User: The target is a CBS domain-containing protein from Acetobacteraceae: MTATVLQVLDHKGHHVFTVREDMPVGQIADAMVRHHIGAVPVTNAAGRLIGLVSERTLVTALSAHGTNFGRLAARDIMMRDVPTATLDENIMEIGRRMTERRTRHLPVIDEGAIIGLVSIGDIVKARLEEAEHVTHELSAYIRDSDHTASGPRTNHRDAVAPADPHRARPARTPGYAR

The starting design is a 75-residue minibinder: SDDVDWDELLKRFWKLFKKAAALDKAIKKLKKSGNPDKGLLKFLYKQRKETNKEIKELLDFIEEEEKKEKKKAKQ

Folding the sequences together gives this model.
């Protein structure tokens, strides 16, 4: 039905790049570019989530700190109070949370450990993949209608059903059962 | 100017997700009716496909804007 966070991570990969709270902001920015990621979870020495640094976080901190920016570490700029996700939640729940909490990323937590990171792009991609089935059904339905209009061979499953003014079109095949 | 209102993009994204979910439920319910109106079913499928196009366009826009943010953050 609706994809779960686990399924999203299975598709995109479970690896999550994290940084310690003392990592300099310049190294965080460089890592985000090198790994093509929009956010990094920040951990304490025990490996627990304590914050999140995103592209927005970096831009905001640069604007606020000016020339002092390069002397800062993750703990100095990170978003605290970070909303998270669990493996069994679905992408509709996650999409709502991203909107309500005004965040584009959610660290995934399982038994207190960071096991992944999901982004708005990840859940949009998962949603688009769910829609592939719907798109395929529509394409098949259109092809059947076109073949009927162009005179299909002897196989005429409901292709010639009359258009009665007060009758709904009959459902006869999986391509009609919708 | 060029500043992206990410809060508004997230809200639009959520509206599209909800619309897609509602269309999926409507299609499933109609298919379960035993004698679904084929015209209505075709209409719902087309609406779902169009919603998917809007979601894809929004994803493309989000990805492009995130590339711009990465450039700014690197500098």
């Amino acid at each position: 039905m609706t994809a779960t966070v686990l399924q999203v991570l299975d598709h995109k990969g479970h690896h999550v790049f994290t940084v310690r709270e003392d990592m300099p902001v310049g190294q965080i920015a460089d890592a985000m570019v090198r790994h093509h990621i929009g956010a990094v979870p920040v951990t304490n020495a025990a490996g627990r989530l304590i914050g999140l640094v995103s592209e927005r976080t970096l831009v905001t901190a640069l604007s606020a700190h000016g020339t002092n920016f390069g002397r800062l570490a993750a703990r100095d700029i990170m978003m605290r109070d970070v909303p998270t996700a669990t493996l069994d939640e679905n992408i509709m729940e996650i999409g709502r949370r991203m909107t309500e909490r005004r965040t584009r990323h959610l660290p995934v937590i399982d038994e207190g450990a960071i096991i992944g990171l999901v982004s708005i792009g990840d859940i949009v991609k998962a949603r688009l993949e769910e829609a592939e089935h719907v798109t395929h059904e529509l394409s098949a339905y259109i092809r059947d209608s076109d073949h009927t209009a162009s005179g299909p061979r002897t196989n005429h499953r409901d292709a010639v059903a009359p258009a009665d003014p007060h009758r709904a079109r009959p459902a006869r095949t999986p391509g009609y059962a919708r | 100017s060029d500043d992206v209102d990410w809060d508004e993009l997230l809200k639009r994204f959520w509206k599209l997700f909800k619309k897609a979910a509602a269309l999926d439920k409507a299609i499933k319910k109609l298919k379960k009716s035993g004698n679904p109106d084929k015209g209505l079913l075709k209409f719902l499928y087309k609406q779902r496909k169009e919603t998917n196009k809007e979601i894809k366009e929004l994803l493309d826009f989000i990805e492009e804007e995130e590339k711009k943010e990465k450039k700014k953050a690197k500098q």

Where do they meet?

Expert: The binder's first helix lays Leu10, Phe13, Trp14 and Phe17 on a largely nonpolar patch around target Met92, Thr99, Ile120 and Val124. Its second helix follows target Leu128, Ala131 and Leu138. All structures and binding effects here are computed, not measured.

User: My claim is that A20S and the starting design bind about equally. True or false?

Expert: False; this candidate is predicted to bind better and becomes the working design. Binder Ala20, in the first helix, only grazes target Arg127, whereas serine's hydroxyl hydrogen-bonds to it. That plausibly helps, though the binder also shifts.

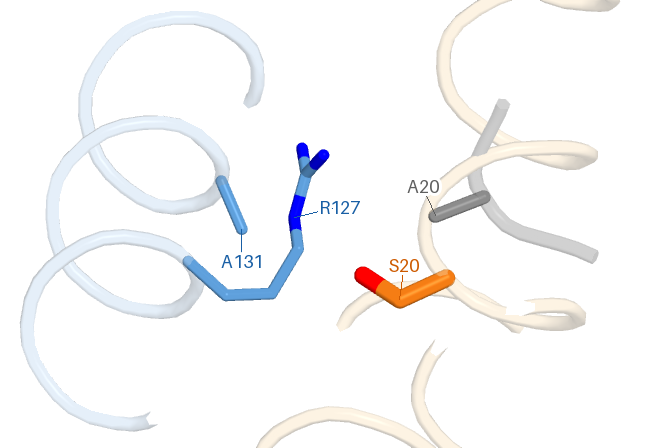
A20S beside target Arg127 and Ala131, with the old side chain gray, the new one orange and target residues blue. Each close-up shows one of several predicted models, with close polar atoms joined by dashes; some don't hold up in repeat predictions, and the text doesn't count them.

User: L10F: keep or toss?

Expert: Either, as predicted binding is about the same, so Leu10 stays. This first-helix leucine touches target Thr99 and Arg102. The larger ring also reaches Met98, Thr103, Arg104 and Ile120, but a backbone hydrogen bond to Thr99 disappears, perhaps offsetting that.

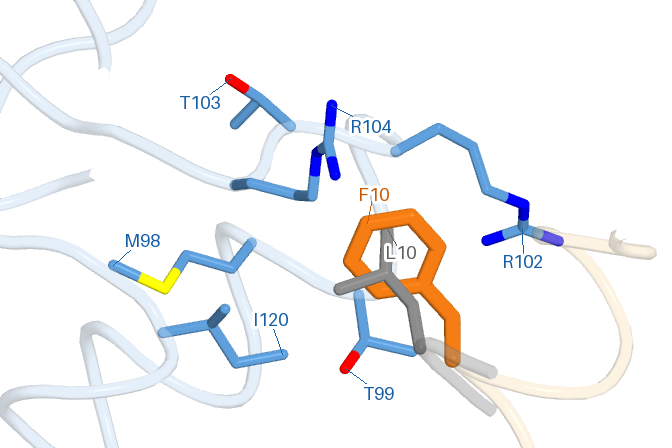
L10F among target Met98, Thr99, Arg102 and Ile120.

User: After D24N, does the binder hold on more or less avidly?

Expert: Far less avidly, the prediction says, so Asp24 stays. It forms a salt bridge from the first helix to target Arg127, and with asparagine no reliable bound arrangement emerges. The two side chains are similar in shape, suggesting that the charge matters.

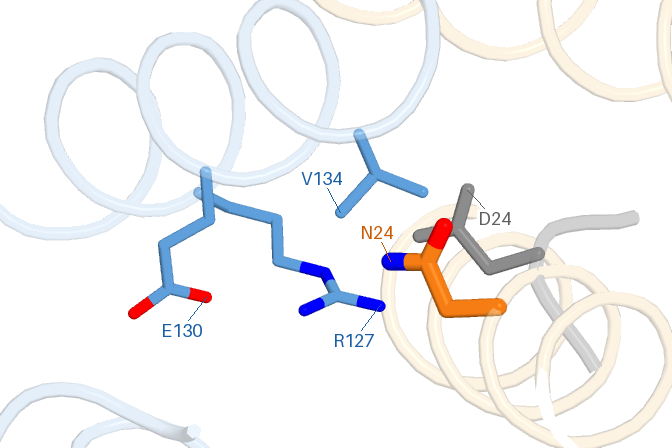
D24N near target Arg127, Glu130 and Val134.

User: Does W14E improve complementarity?

Expert: No, predicted binding worsens sharply, and Trp14 stays. Its ring rests against target Met92, Gly95, Arg96 and Thr99, while the glutamate candidate cannot be placed with confidence. A smaller, charged side chain probably cannot replace that broad surface.

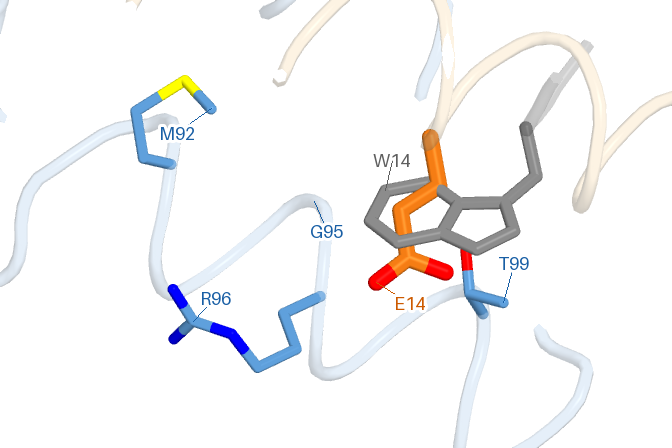
W14E against target Met92, Gly95, Arg96 and Thr99.

User: I'm thinking about F13Q. Worth it?

Expert: Probably, yes. A large gain is predicted, and it joins the working design. Binder Phe13 touches target Ile120 and Val124; glutamine keeps both, reaches Gly95 and hydrogen-bonds to Thr99. Its amide seems to satisfy a polar group within the greasy patch. The binder also resettles, bringing its Leu10 against target Met98 and Ile120, which may contribute.

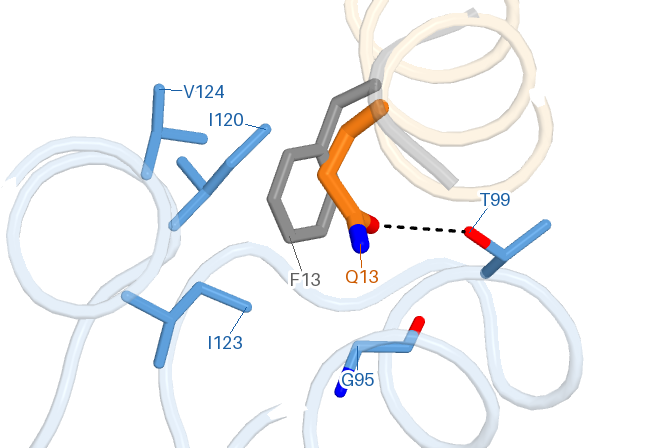
F13Q near target Gly95, Thr99, Ile120 and Val124, with the old binder laid onto the new pose.

User: R48Q binds about as well as the working design. True or false?

Expert: False; modelled binding improves, and the change is carried forward. In the second helix, Arg48 leans on target Val134, whereas glutamine hydrogen-bonds to Thr135. The gain may come from that bond or from an accompanying shift, which brings binder Pro36 against target Tyr141 and binder Lys42 against target Ile142.

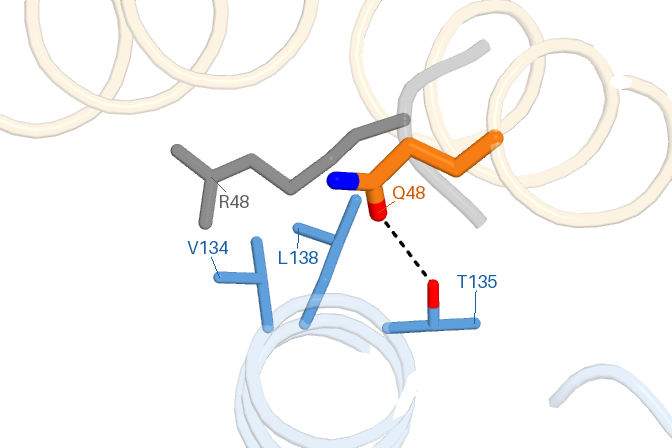
R48Q beside target Val134, Thr135 and Leu138.

User: Keep or toss K70Q?

Expert: Either; computed binding hardly moves, so Lys70 remains. Late in the second helix, it touches target Glu55 and hydrogen-bonds to the backbone of His36. Glutamine merely rests against His36, so those lysine interactions look dispensable.

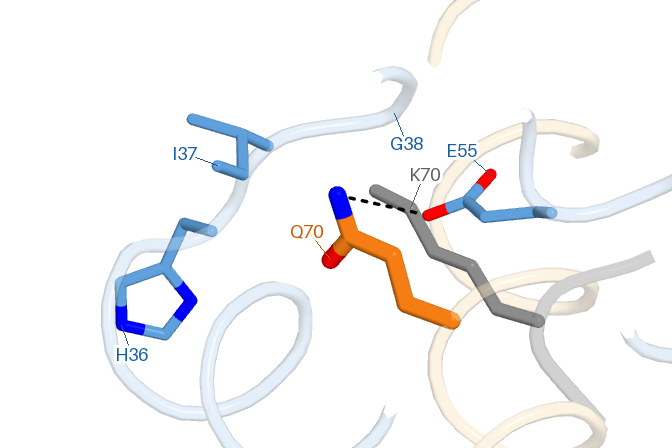
K70Q near target His36 and Glu55.

User: Is binding more or less avid after F17Q?

Expert: Less avid, by prediction, so Phe17 stays. Its ring nestles among target Ile91, Met92, Ile123, Val124 and Arg127. Glutamine gains a hydrogen bond to the Ile91 backbone but loses Ile123 and Val124. Here a polar bond apparently cannot repay the lost hydrophobic packing.

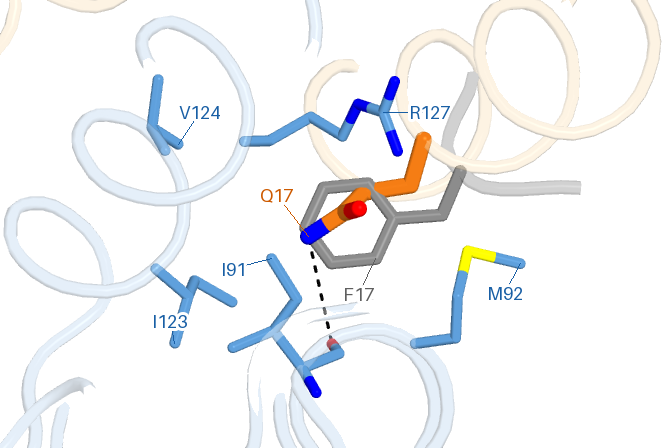
F17Q among target Ile91, Met92, Ile123, Val124 and Arg127.

User: Does A21E make for a better fit?

Expert: No, predicted binding is essentially unchanged, and Ala21 stays. Both side chains touch target Met92 from the first helix, and the added carboxylate finds no charged partner.

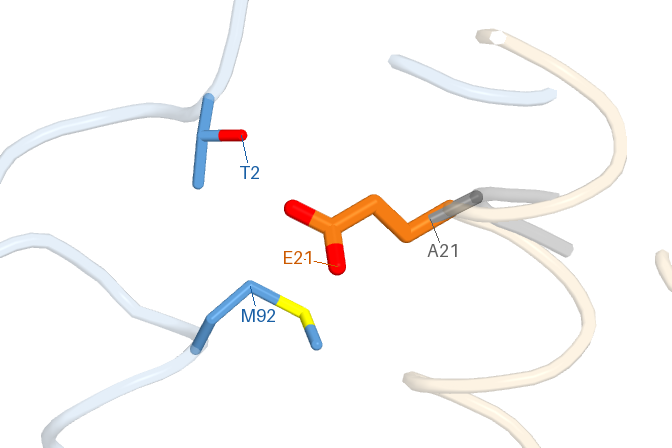
A21E near target Thr2 and Met92.

User: Would Y45L be worthwhile?

Expert: Not for binding; no change is expected, so Tyr45 remains. It lies in the second helix against target Thr135, Leu138, Ser139 and Ile142. Leucine keeps all but Thr135, suggesting that a smaller hydrophobic group suffices.

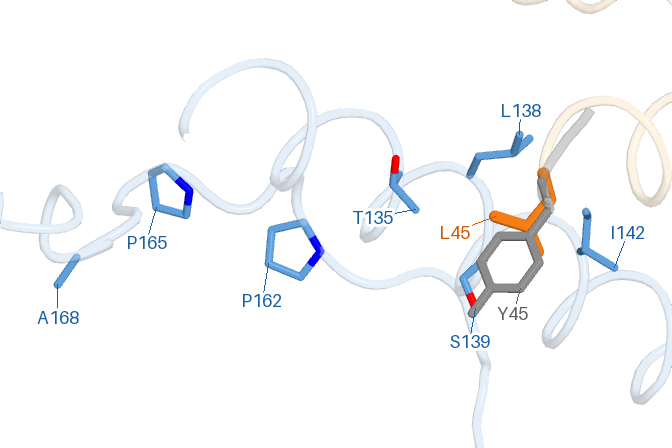
Y45L beside target Thr135, Leu138, Ser139 and Ile142.

User: I claim L59Y binds about as well as the working design. True?

Expert: True, as modelled, and Leu59 stays. From the second helix it covers target Gly121, Val124 and Lys125. Tyrosine retains only the latter two, and its bulk brings no new partner.

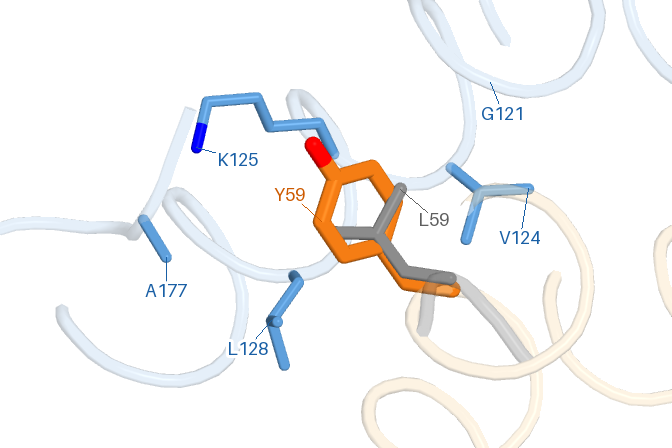
L59Y near target Gly121, Val124 and Lys125.

User: Y45F: keep or toss, binding-wise?

Expert: Either; the prediction is level, so the binder keeps Tyr45. Phenylalanine meets the same target residues, implying, as leucine does, that the hydroxyl adds little.

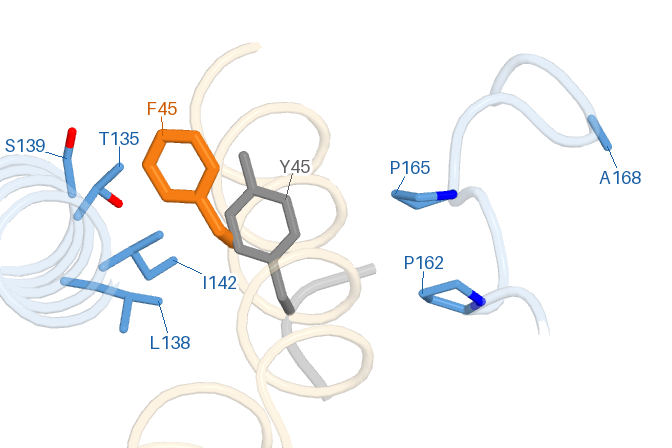
Y45F beside target Thr135, Leu138, Ser139 and Ile142.

User: Does the Q48F candidate bind more or less avidly?

Expert: Apparently neither; predicted binding holds, and Gln48 stays. The ring trades the hydrogen bond to target Thr135 for contact with Ala131, Val134 and Thr135. Packing may substitute for the bond, or both neutral residues may benefit from shedding arginine's charge.

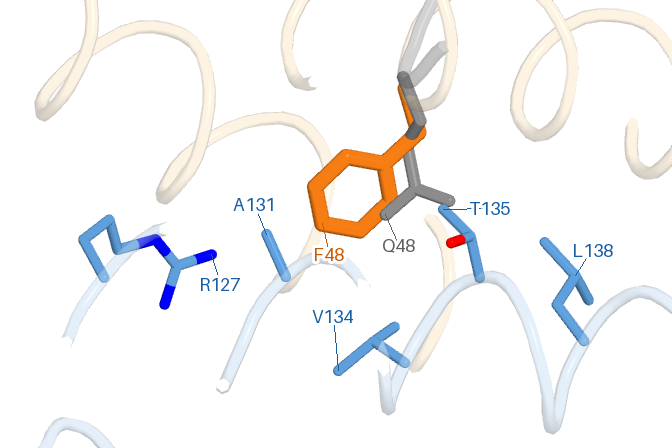
Q48F near target Ala131, Val134 and Thr135.

User: Does K18E improve complementarity?

Expert: No, computed binding is much the same, so Lys18 remains. Either residue only brushes target Met92 from the first helix, probably too peripherally for charge reversal to matter.

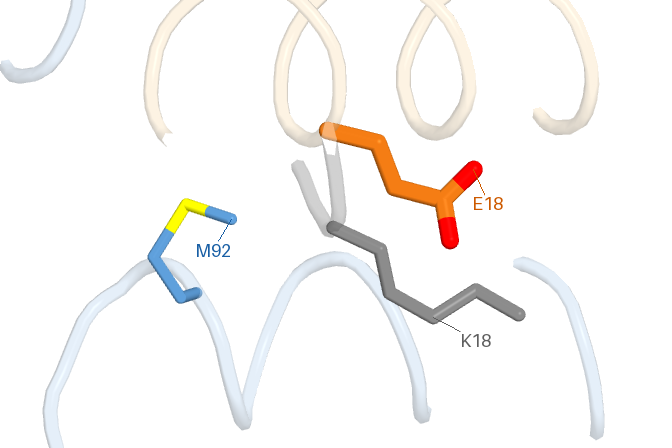
K18E beside target Met92.

User: Is K38R worth making?

Expert: Not for binding, which is expected to stay level, so Lys38 stays. Early in the second helix, it hydrogen-bonds to the backbone of target Ser145 and forms a salt bridge with Asp146. Arginine, also positive, preserves both interactions.

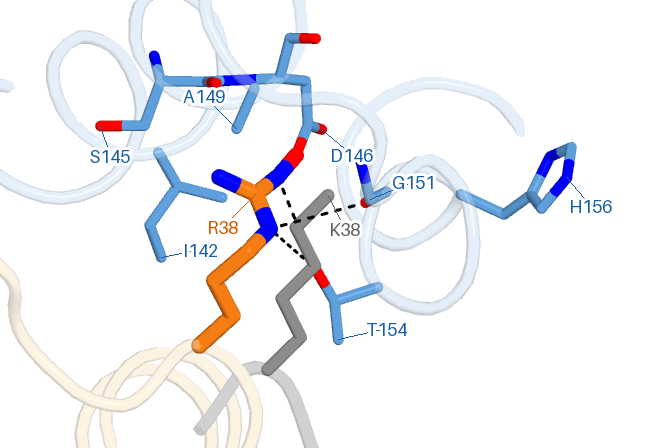
K38R near target Ser145 and Asp146.

User: True or false: E69R leaves binding about where it is?

Expert: True, by prediction, and Glu69 remains. This second-helix glutamate pairs with target Arg104 but sits near the like-charged Glu55. Arginine makes no lasting contact, so losing an attraction and a repulsion together may even out.

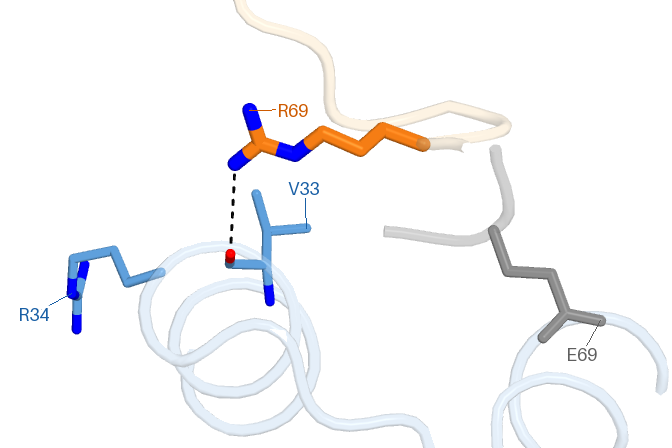
E69R with target Val33 and Arg34, the old binder laid onto the new pose.

User: And K38H, keep or toss?

Expert: Either; predicted binding is similar, so Lys38 stays. Histidine gives up the bond to target Ser145 and swaps the Asp146 salt bridge for a hydrogen bond. Binder Lys42 now pairs with that aspartate, possibly compensating.

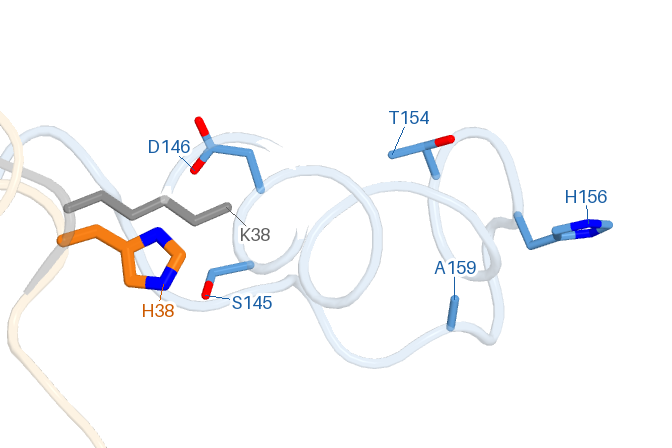
K38H near target Ser145 and Asp146.

User: Which design comes out best overall?

Expert: The one carrying A20S, F13Q and R48Q, which has a confidently modelled interface and is predicted to bind far better than the start: SDDVDWDELLKRQWKLFKKSAALDKAIKKLKKSGNPDKGLLKFLYKQQKETNKEIKELLDFIEEEEKKEKKKAKQ

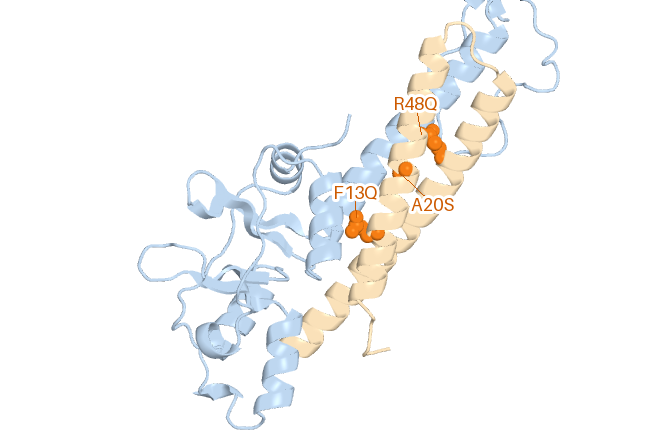
The final complex, target pale blue and binder pale orange, with the A20S, F13Q and R48Q side chains as orange spheres.

User: So what does this target want from a binder?

Expert: The predictions favor a first helix mixing aromatic packing with well-placed polar groups. Binder Trp14 and Phe17 cover the patch around target Met92, while binder Gln13 offers an amide to target Thr99. Target Arg127 is best served by a hydroxyl at binder position 20 and a negative charge at 24.

On the second helix, they favor glutamine or phenylalanine over arginine at 48, and accept either leucine or an aromatic residue at 45 and 59. The changes tried at binder positions 10, 18, 21, 38, 69 and 70 make little predicted difference. What they disfavor is neutralizing Asp24 or trading the rings at 14 and 17 for smaller charged or polar side chains.